The surface this binder covers is mostly helical, with nonpolar side chains set among charged and polar ones and a glutamate-rich loop alongside. It belongs to a YlbF family regulator from Gemmatimonadota, possibly one domain of the full protein, and the binder is a nanobody. Every structure and effect described here is computed, not measured.

Target sequence: MEMSDRDRIFERASEVGRLISQTAEYSYLRSAMRDIDGDEEARTRLDSIRELQEKLIGFLEREEEPPEDLRSELGRLSEEMQTSMRYQSLISAQANFDKLMERVHQSIAEGVKTGEQSRIILPT

Starting nanobody: QVQLQESGGGLVQPGGSLRLSCSASGSISSMHFVGWYRQALGKQRELVANISSDDRTLYIDSVKGRFTISRDNAKNMVYLQMNSLKPEDTAVYFCNAIKRGYSGPGLAKFYWGQGTQVTVSS

A model of the two together, with the target as the first chain:
């Protein structure tokens, strides 16, 4: 049975995922996450910060003023995070991984744009 | 890492105007939100104005109609035009930018400037 164009897209996406998993950026991110996961207090604090950030961002997306207590608690936890090398390592690893993913997204977008301009090329 | 630097603060009389500027060392256009917060002496930092990546704006009630947030993505600048200033607007004003991480365990990145003092008094 011949592979459909959709099946080829998913196959290529899986290949990209495997390559991403082999990058230094991914390895550093995994290492930083494992370091936090090995400390329950650190992991709980990270989860709290993530939850508060998502709540704050949700208010901004809805064009609503976030509650004062939400802003205070996020501020307090963020200050604690700034003094921890473990959290700073995670932030740095995340930033580098996000840059890689942004470049991957840009390459996909460029590929779509190029394919749109090649009207005489037909898939087999 | 994005660095934010505010300018344009100062002393102004009630009813006066100031325009705050925020210079970014990186791309503002890639931020999901950019905004201004303020912190009066002895108080917690509060939102003043926010602008999303699709130019939707949010103002707290106390500044609506008096303050205008804008940005210039080409220059990596964020502005806050403050009109009809009142003594209660006296605070340190901070530029802020927020970038969401990609899916997974990532935290959103909150960037803050050093702040610029705005003082409204006769």

Residues are numbered sequentially along each chain, not by an antibody scheme. The nanobody meets the target with its three binding loops, CDR1 to CDR3, and some framework residues. Each step mutates the baseline, meaning the best design so far, and is compared with it.

## Step 1: Y102Q/G106D

For the binder carrying Y102Q/G106D, predicted association with the target is on par with the baseline, so neither mutation is kept. In CDR3, Y102 lies against target D98, M101 and E102, whereas glutamine only grazes D98. Aspartate 106 loses glycine's backbone hydrogen bond to target Q94 and sits near the like-charged D98. These apparent costs leave the even result unexplained.

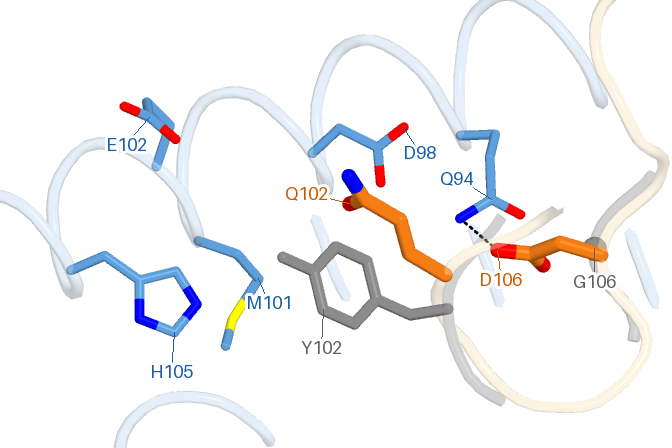
Y102Q/G106D near target Q94, D98, M101 and E102, with old side chains in gray, new ones in orange and target residues in blue. Only one of the repeated predictions is pictured each time, with dashes for its possible hydrogen bonds; only those that persist from model to model count as bonds in the text.

## Step 2: G101S/P105G

If you make G101S/P105G, predicted binding goes up, and the pair enters the baseline. Serine 101 forms a hydrogen bond to target D98, which glycine hardly reaches, and neighboring binder Y102 gains a backbone hydrogen bond to the same aspartate. Glycine 105 gives up proline's contact with target M33 but keeps the backbone bond to target R50. The new bonds may explain the gain, though neither mutation is tested alone.

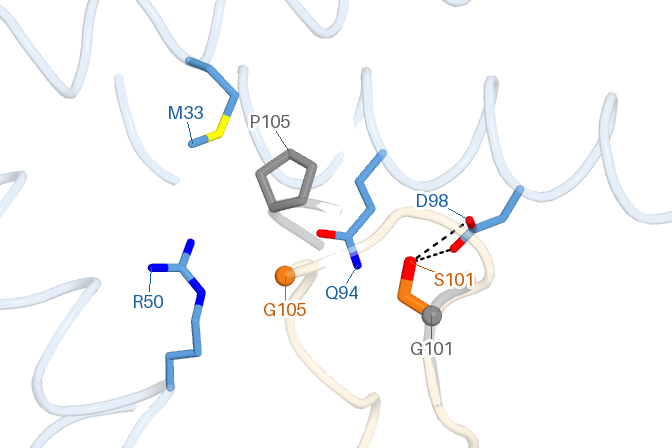
G101S/P105G with target M33, R50, Q94 and D98.

## Step 3: S103A/K109S/F110I

When S103A/K109S/F110I is introduced, the modelled complex is tighter, and all three mutations carry forward. Serine 103 rests on target F97, while alanine rests on target L29, a suitable partner for a methyl group. Binder position 109 makes only glancing contact either way. Isoleucine 110 keeps phenylalanine's contact with target Q53 but not with L56 or L74. No single mutation can take the credit.

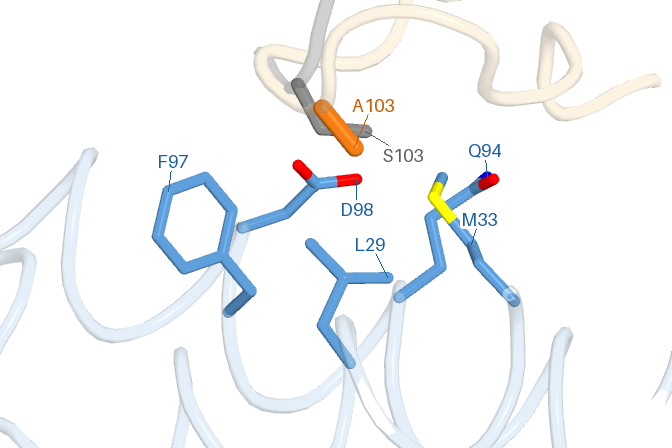
S103A with target L29, M33, Q94 and F97.

## Step 4: L58K/R100K

Under L58K/R100K, the interface is predicted to become neither stronger nor weaker, and the baseline stands. In CDR2, lysine 58 keeps contact with target E63 but loses E64, forming a salt bridge with neither. Lysine 100 retains arginine's salt bridge to target E61 and contact with I57, but not the bridge to E54. Placing a positive charge near acids does not guarantee that they pair.

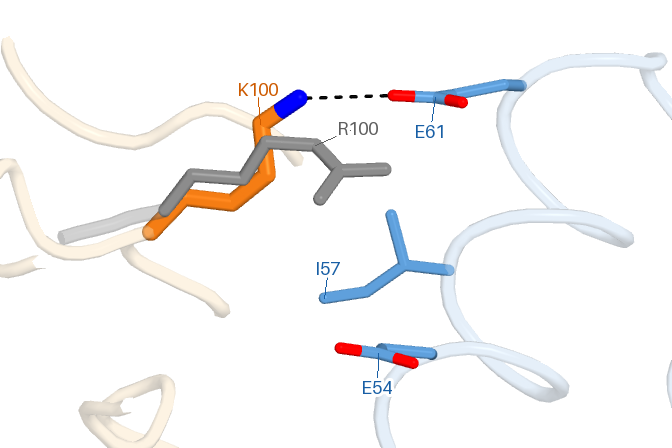
R100K with target E54, I57 and E61.

## Step 5: T57L

With T57L, the binder's computed association matches that of the baseline, and threonine stays. Both side chains merely brush target E63, so this CDR2 position probably offers little surface for leucine to bury.

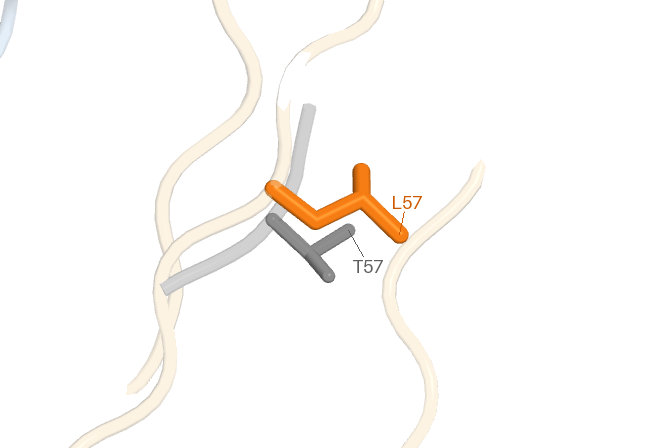
T57L, with no target residue near enough to be drawn.

## Step 6: I98Y

Make I98Y, and predicted binding goes down, so the baseline keeps isoleucine. At the start of CDR3, I98 sits against target I57, a pairing of two branched nonpolar side chains. Tyrosine contacts target L56 instead, suggesting that its long ring fits the original spot poorly.

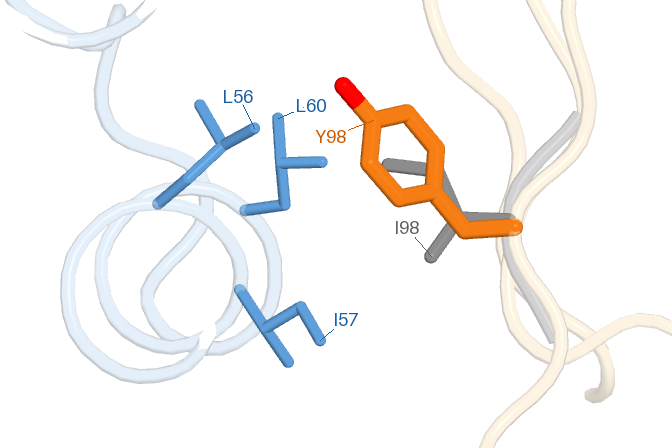
I98Y with target L56, I57 and L60.

## Step 7: G104P

When G104P is introduced, the complex is predicted to be tighter, and proline joins the baseline. Glycine and proline alike only skim target M33, so contacts do not explain the gain. One possibility is that proline, by restricting the backbone, holds CDR3 in a shape that suits the target.

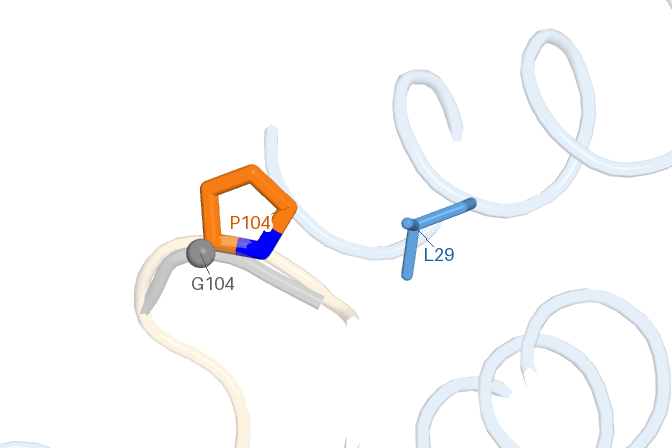
G104P with target L29.

## Step 8: L58K/A103S

Under L58K/A103S, the modelled interface becomes weaker, and both mutations are dropped. Lysine 58 still lies against target E63 and E64, but nearby binder R56 loses its hydrogen bond to the backbone of target E61. Alanine 103 nestles against target L29 and Q94, which serine meets only lightly. Since L58K is tolerated in step 4, suspicion falls on A103S, though neither step isolates it.

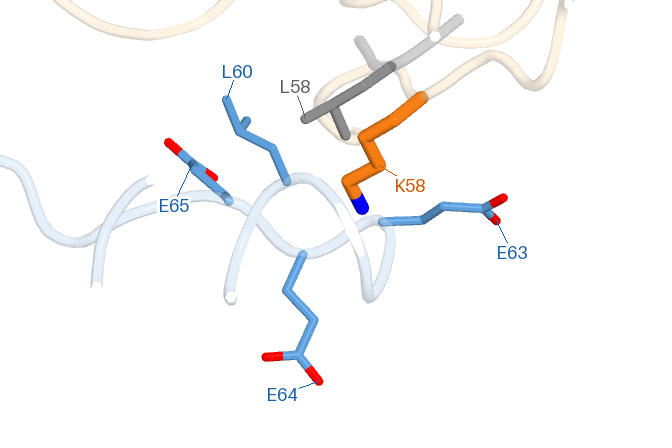
L58K with target L60, E63, E64 and E65.

## Step 9: P104I/A108R/I110S

For the binder carrying P104I/A108R/I110S, predicted association is strongly disfavored relative to the baseline, which is retained. Arginine 108 gains a salt bridge to target E54, while binder R100 loses its bridges to E54 and E61 and its contact with I57. The two arginines may be competing for one site. However, serine 110 also loses hold of target Q53, and isoleucine 104 removes the helpful proline while still only skimming target M33, so blame cannot be assigned.

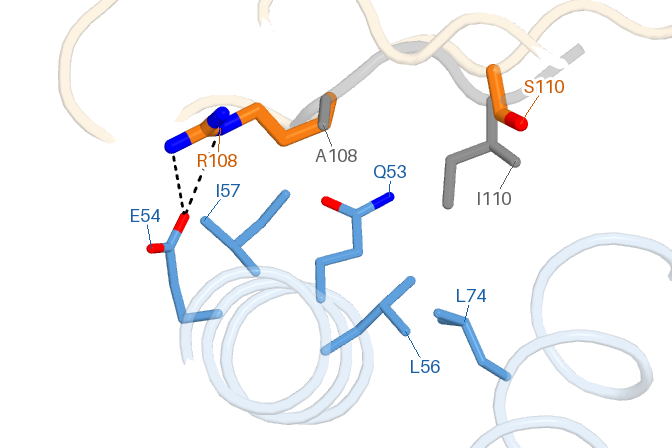
A108R/I110S with target Q53, E54, L56 and I57.

## Step 10: K99R/S101I

If you make K99R/S101I, computed binding falls, and the pair is set aside. Arginine 99 keeps lysine's salt bridge to target E102 and adds one to D98. Yet isoleucine 101 cannot make serine's hydrogen bond to D98, binder Y102 loses its backbone bond there too, and binder R100 parts from target E54 and I57. The losses seem to outweigh the gains.

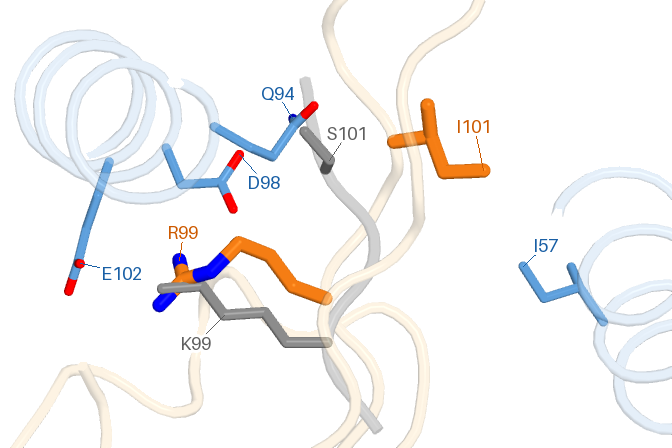
K99R/S101I with target I57, Q94, D98 and E102.

## Step 11: S101Y

When S101Y is introduced, the predicted complex is much weaker, so serine stays. Tyrosine leans on target Q94 and D98 but lacks serine's hydrogen bond, and binder Y102 loses its packing against target F97 and D98. Together with step 10, this suggests that position 101 needs a hydrogen bond donor small enough to leave its neighbor undisturbed.

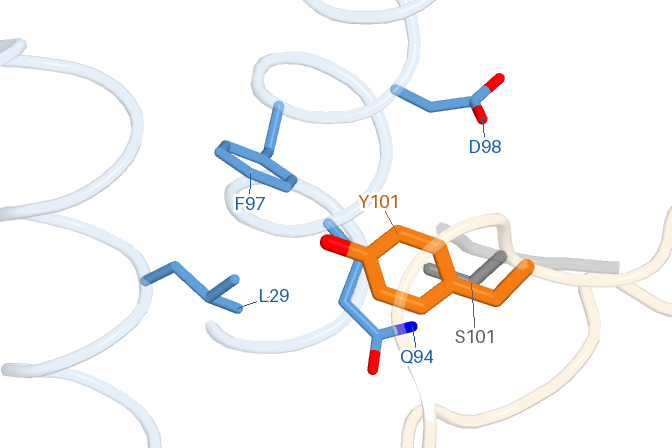
S101Y with target L29, Q94, F97 and D98.

## Step 12: L58F/I98P/L107P

Under L58F/I98P/L107P, the interface is expected to become far weaker, and none of the three is kept. In the baseline, L58 contacts target E63 and E64, I98 contacts target I57, and L107 sits among target L46, I49, R50 and Q53, its backbone bonded to Q94. The variant cannot be placed reliably on the target, so its contacts are unknown. Two new prolines, rigid and lacking a backbone NH, could well distort CDR3.

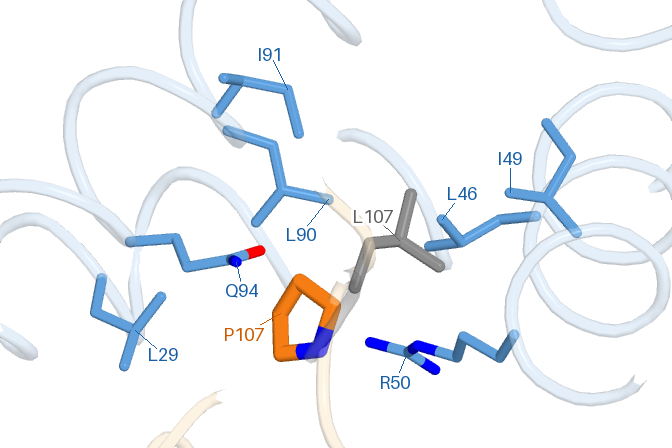
L107P, in an uncertain placement, with target L46, I49, R50 and Q94.

## Step 13: G105D

For the G105D binder, modelled association is level with the baseline, which keeps glycine. The hydrogen bond to target R50 comes from the binder's backbone and persists with proline, glycine or aspartate, which may explain the tolerance. The added acid forms no salt bridge with that arginine.

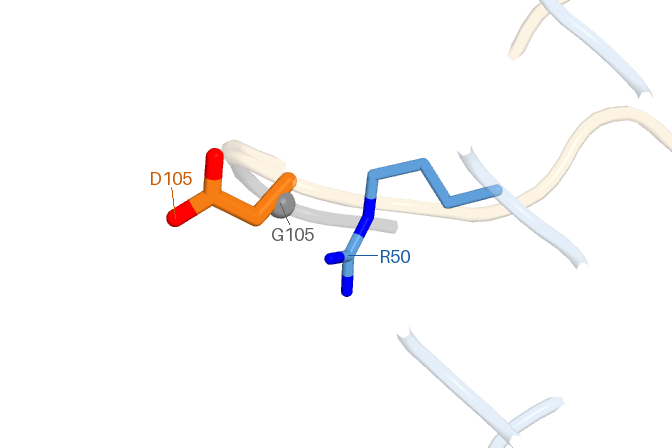
G105D with target R50.

## Step 14: I110N

Make I110N, and predicted binding stays put, as does the baseline. Isoleucine rests against target Q53, while asparagine finds no lasting partner. That contact therefore seems dispensable, which hints that its loss is not the main trouble in step 9.

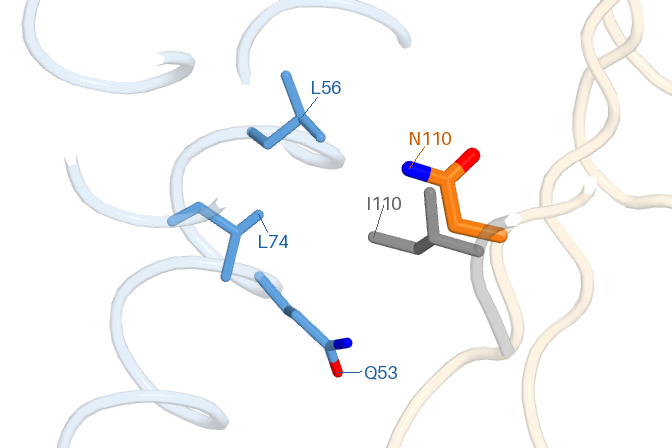
I110N with target Q53, L56 and L74.

## Step 15: L58Y

When L58Y is introduced, the computed strength of the complex is essentially no different, and leucine remains. Tyrosine keeps the contacts with target E63 and E64 and reaches E65, hydrogen bonding to its backbone. Meanwhile, binder N50 loses contact with target L60. The changes may cancel, or this loop contact may simply count for little.

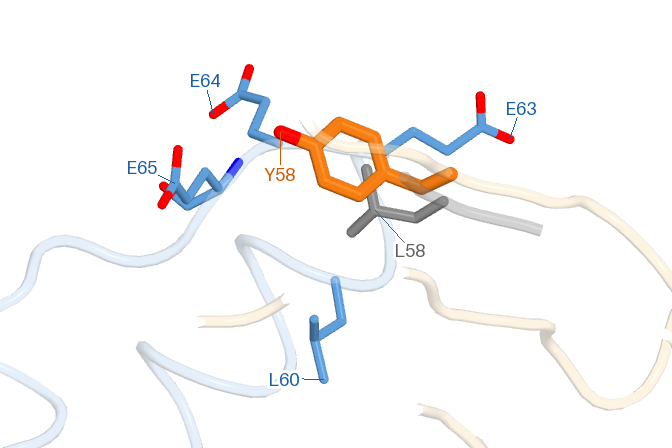
L58Y with target L60, E63, E64 and E65.

## Step 16: L107E

Under L107E, the predicted interface becomes much weaker, so leucine is retained. Glutamate keeps contact with target I49 and Q53, trades L46 and R50 for Y87 and I91, and forms hydrogen bonds to Q53 and Y87. Those bonds probably cannot repay the cost of stripping water from a charge in a largely nonpolar pocket.

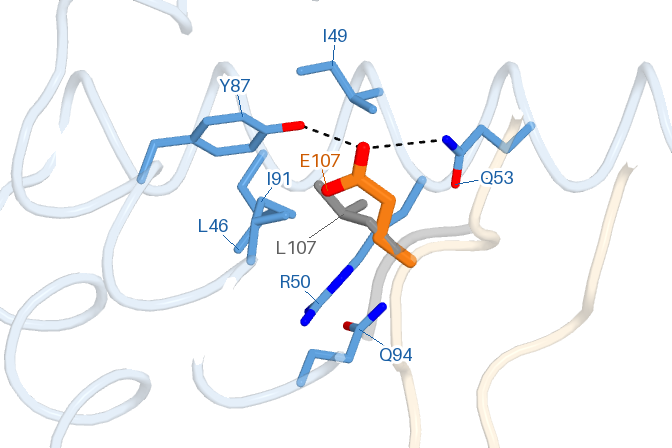
L107E with target L46, I49, R50, Q53, Y87 and I91.

## Step 17: G106D

For the binder carrying G106D alone, predicted association is heavily disfavored relative to the baseline, and glycine stays. Glycine lightly touches target M33, R50 and Q94, whereas aspartate holds no stable contact. Binder Y102 also loses target F97, and binder A103 loses target L29, suggesting that the loop shifts. The same mutation is tolerated alongside Y102Q in step 1, so its cost apparently depends on the surrounding CDR3 sequence.

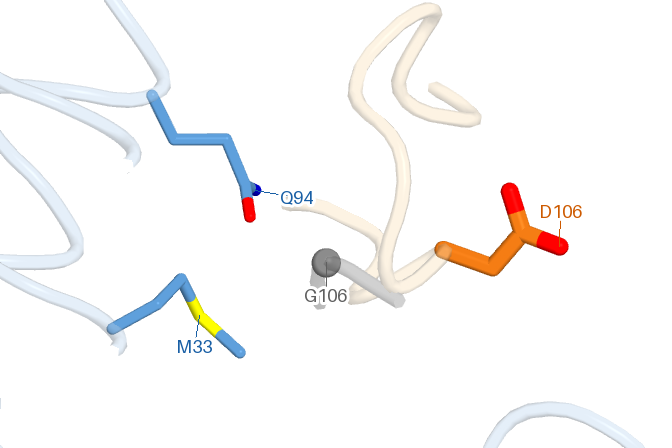
G106D with target M33 and Q94.

## The resulting design

The best design is the baseline set in step 7. It carries G101S/S103A/G104P/P105G/K109S/F110I, all in CDR3, and is predicted to bind far better than the starting nanobody, with a confidently modelled interface.

Final sequence: QVQLQESGGGLVQPGGSLRLSCSASGSISSMHFVGWYRQALGKQRELVANISSDDRTLYIDSVKGRFTISRDNAKNMVYLQMNSLKPEDTAVYFCNAIKRSYAPGGLASIYWGQGTQVTVSS

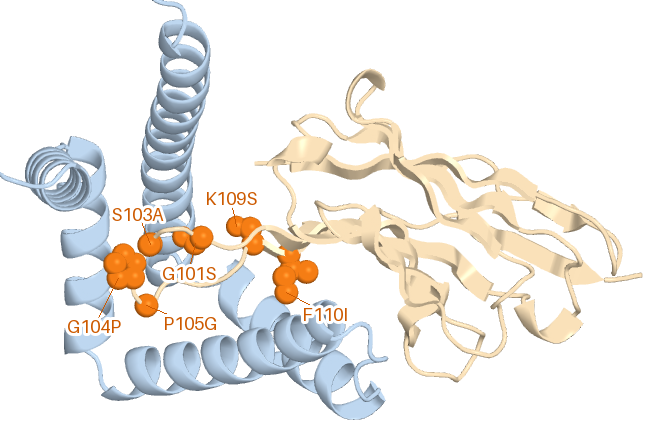
The whole final complex, with the target in pale blue, the binder in pale orange and side chains that differ from the start as orange spheres.

## What this target wants from a binder

The predictions favor an interface carried mainly by CDR3. The clearest side-chain preferences are a nonpolar leucine at binder position 107, beside target L46 and I49, a compact isoleucine at 98, against target I57, and a small hydrogen bond donor at 101, facing target D98. Proline at 104 and, in this loop, glycine at 106 are also favored, probably for the backbone shape they allow.

Less directly, the predictions support alanine at binder position 103, against target L29, and a positive side chain at 100, paired with target E61. Binder Y102 covers target F97, D98, M101 and H105, and several poorer variants lose part of that contact, although its replacement is tolerated in step 1.

Binder positions 57, 58, 105 and 110 accept the single substitutions tried with little predicted change. What the predictions disfavor is a bulky ring at 98 or 101, an acid at 107 or at 106 of the final loop, and combinations that add a salt bridge while disturbing established CDR3 contacts.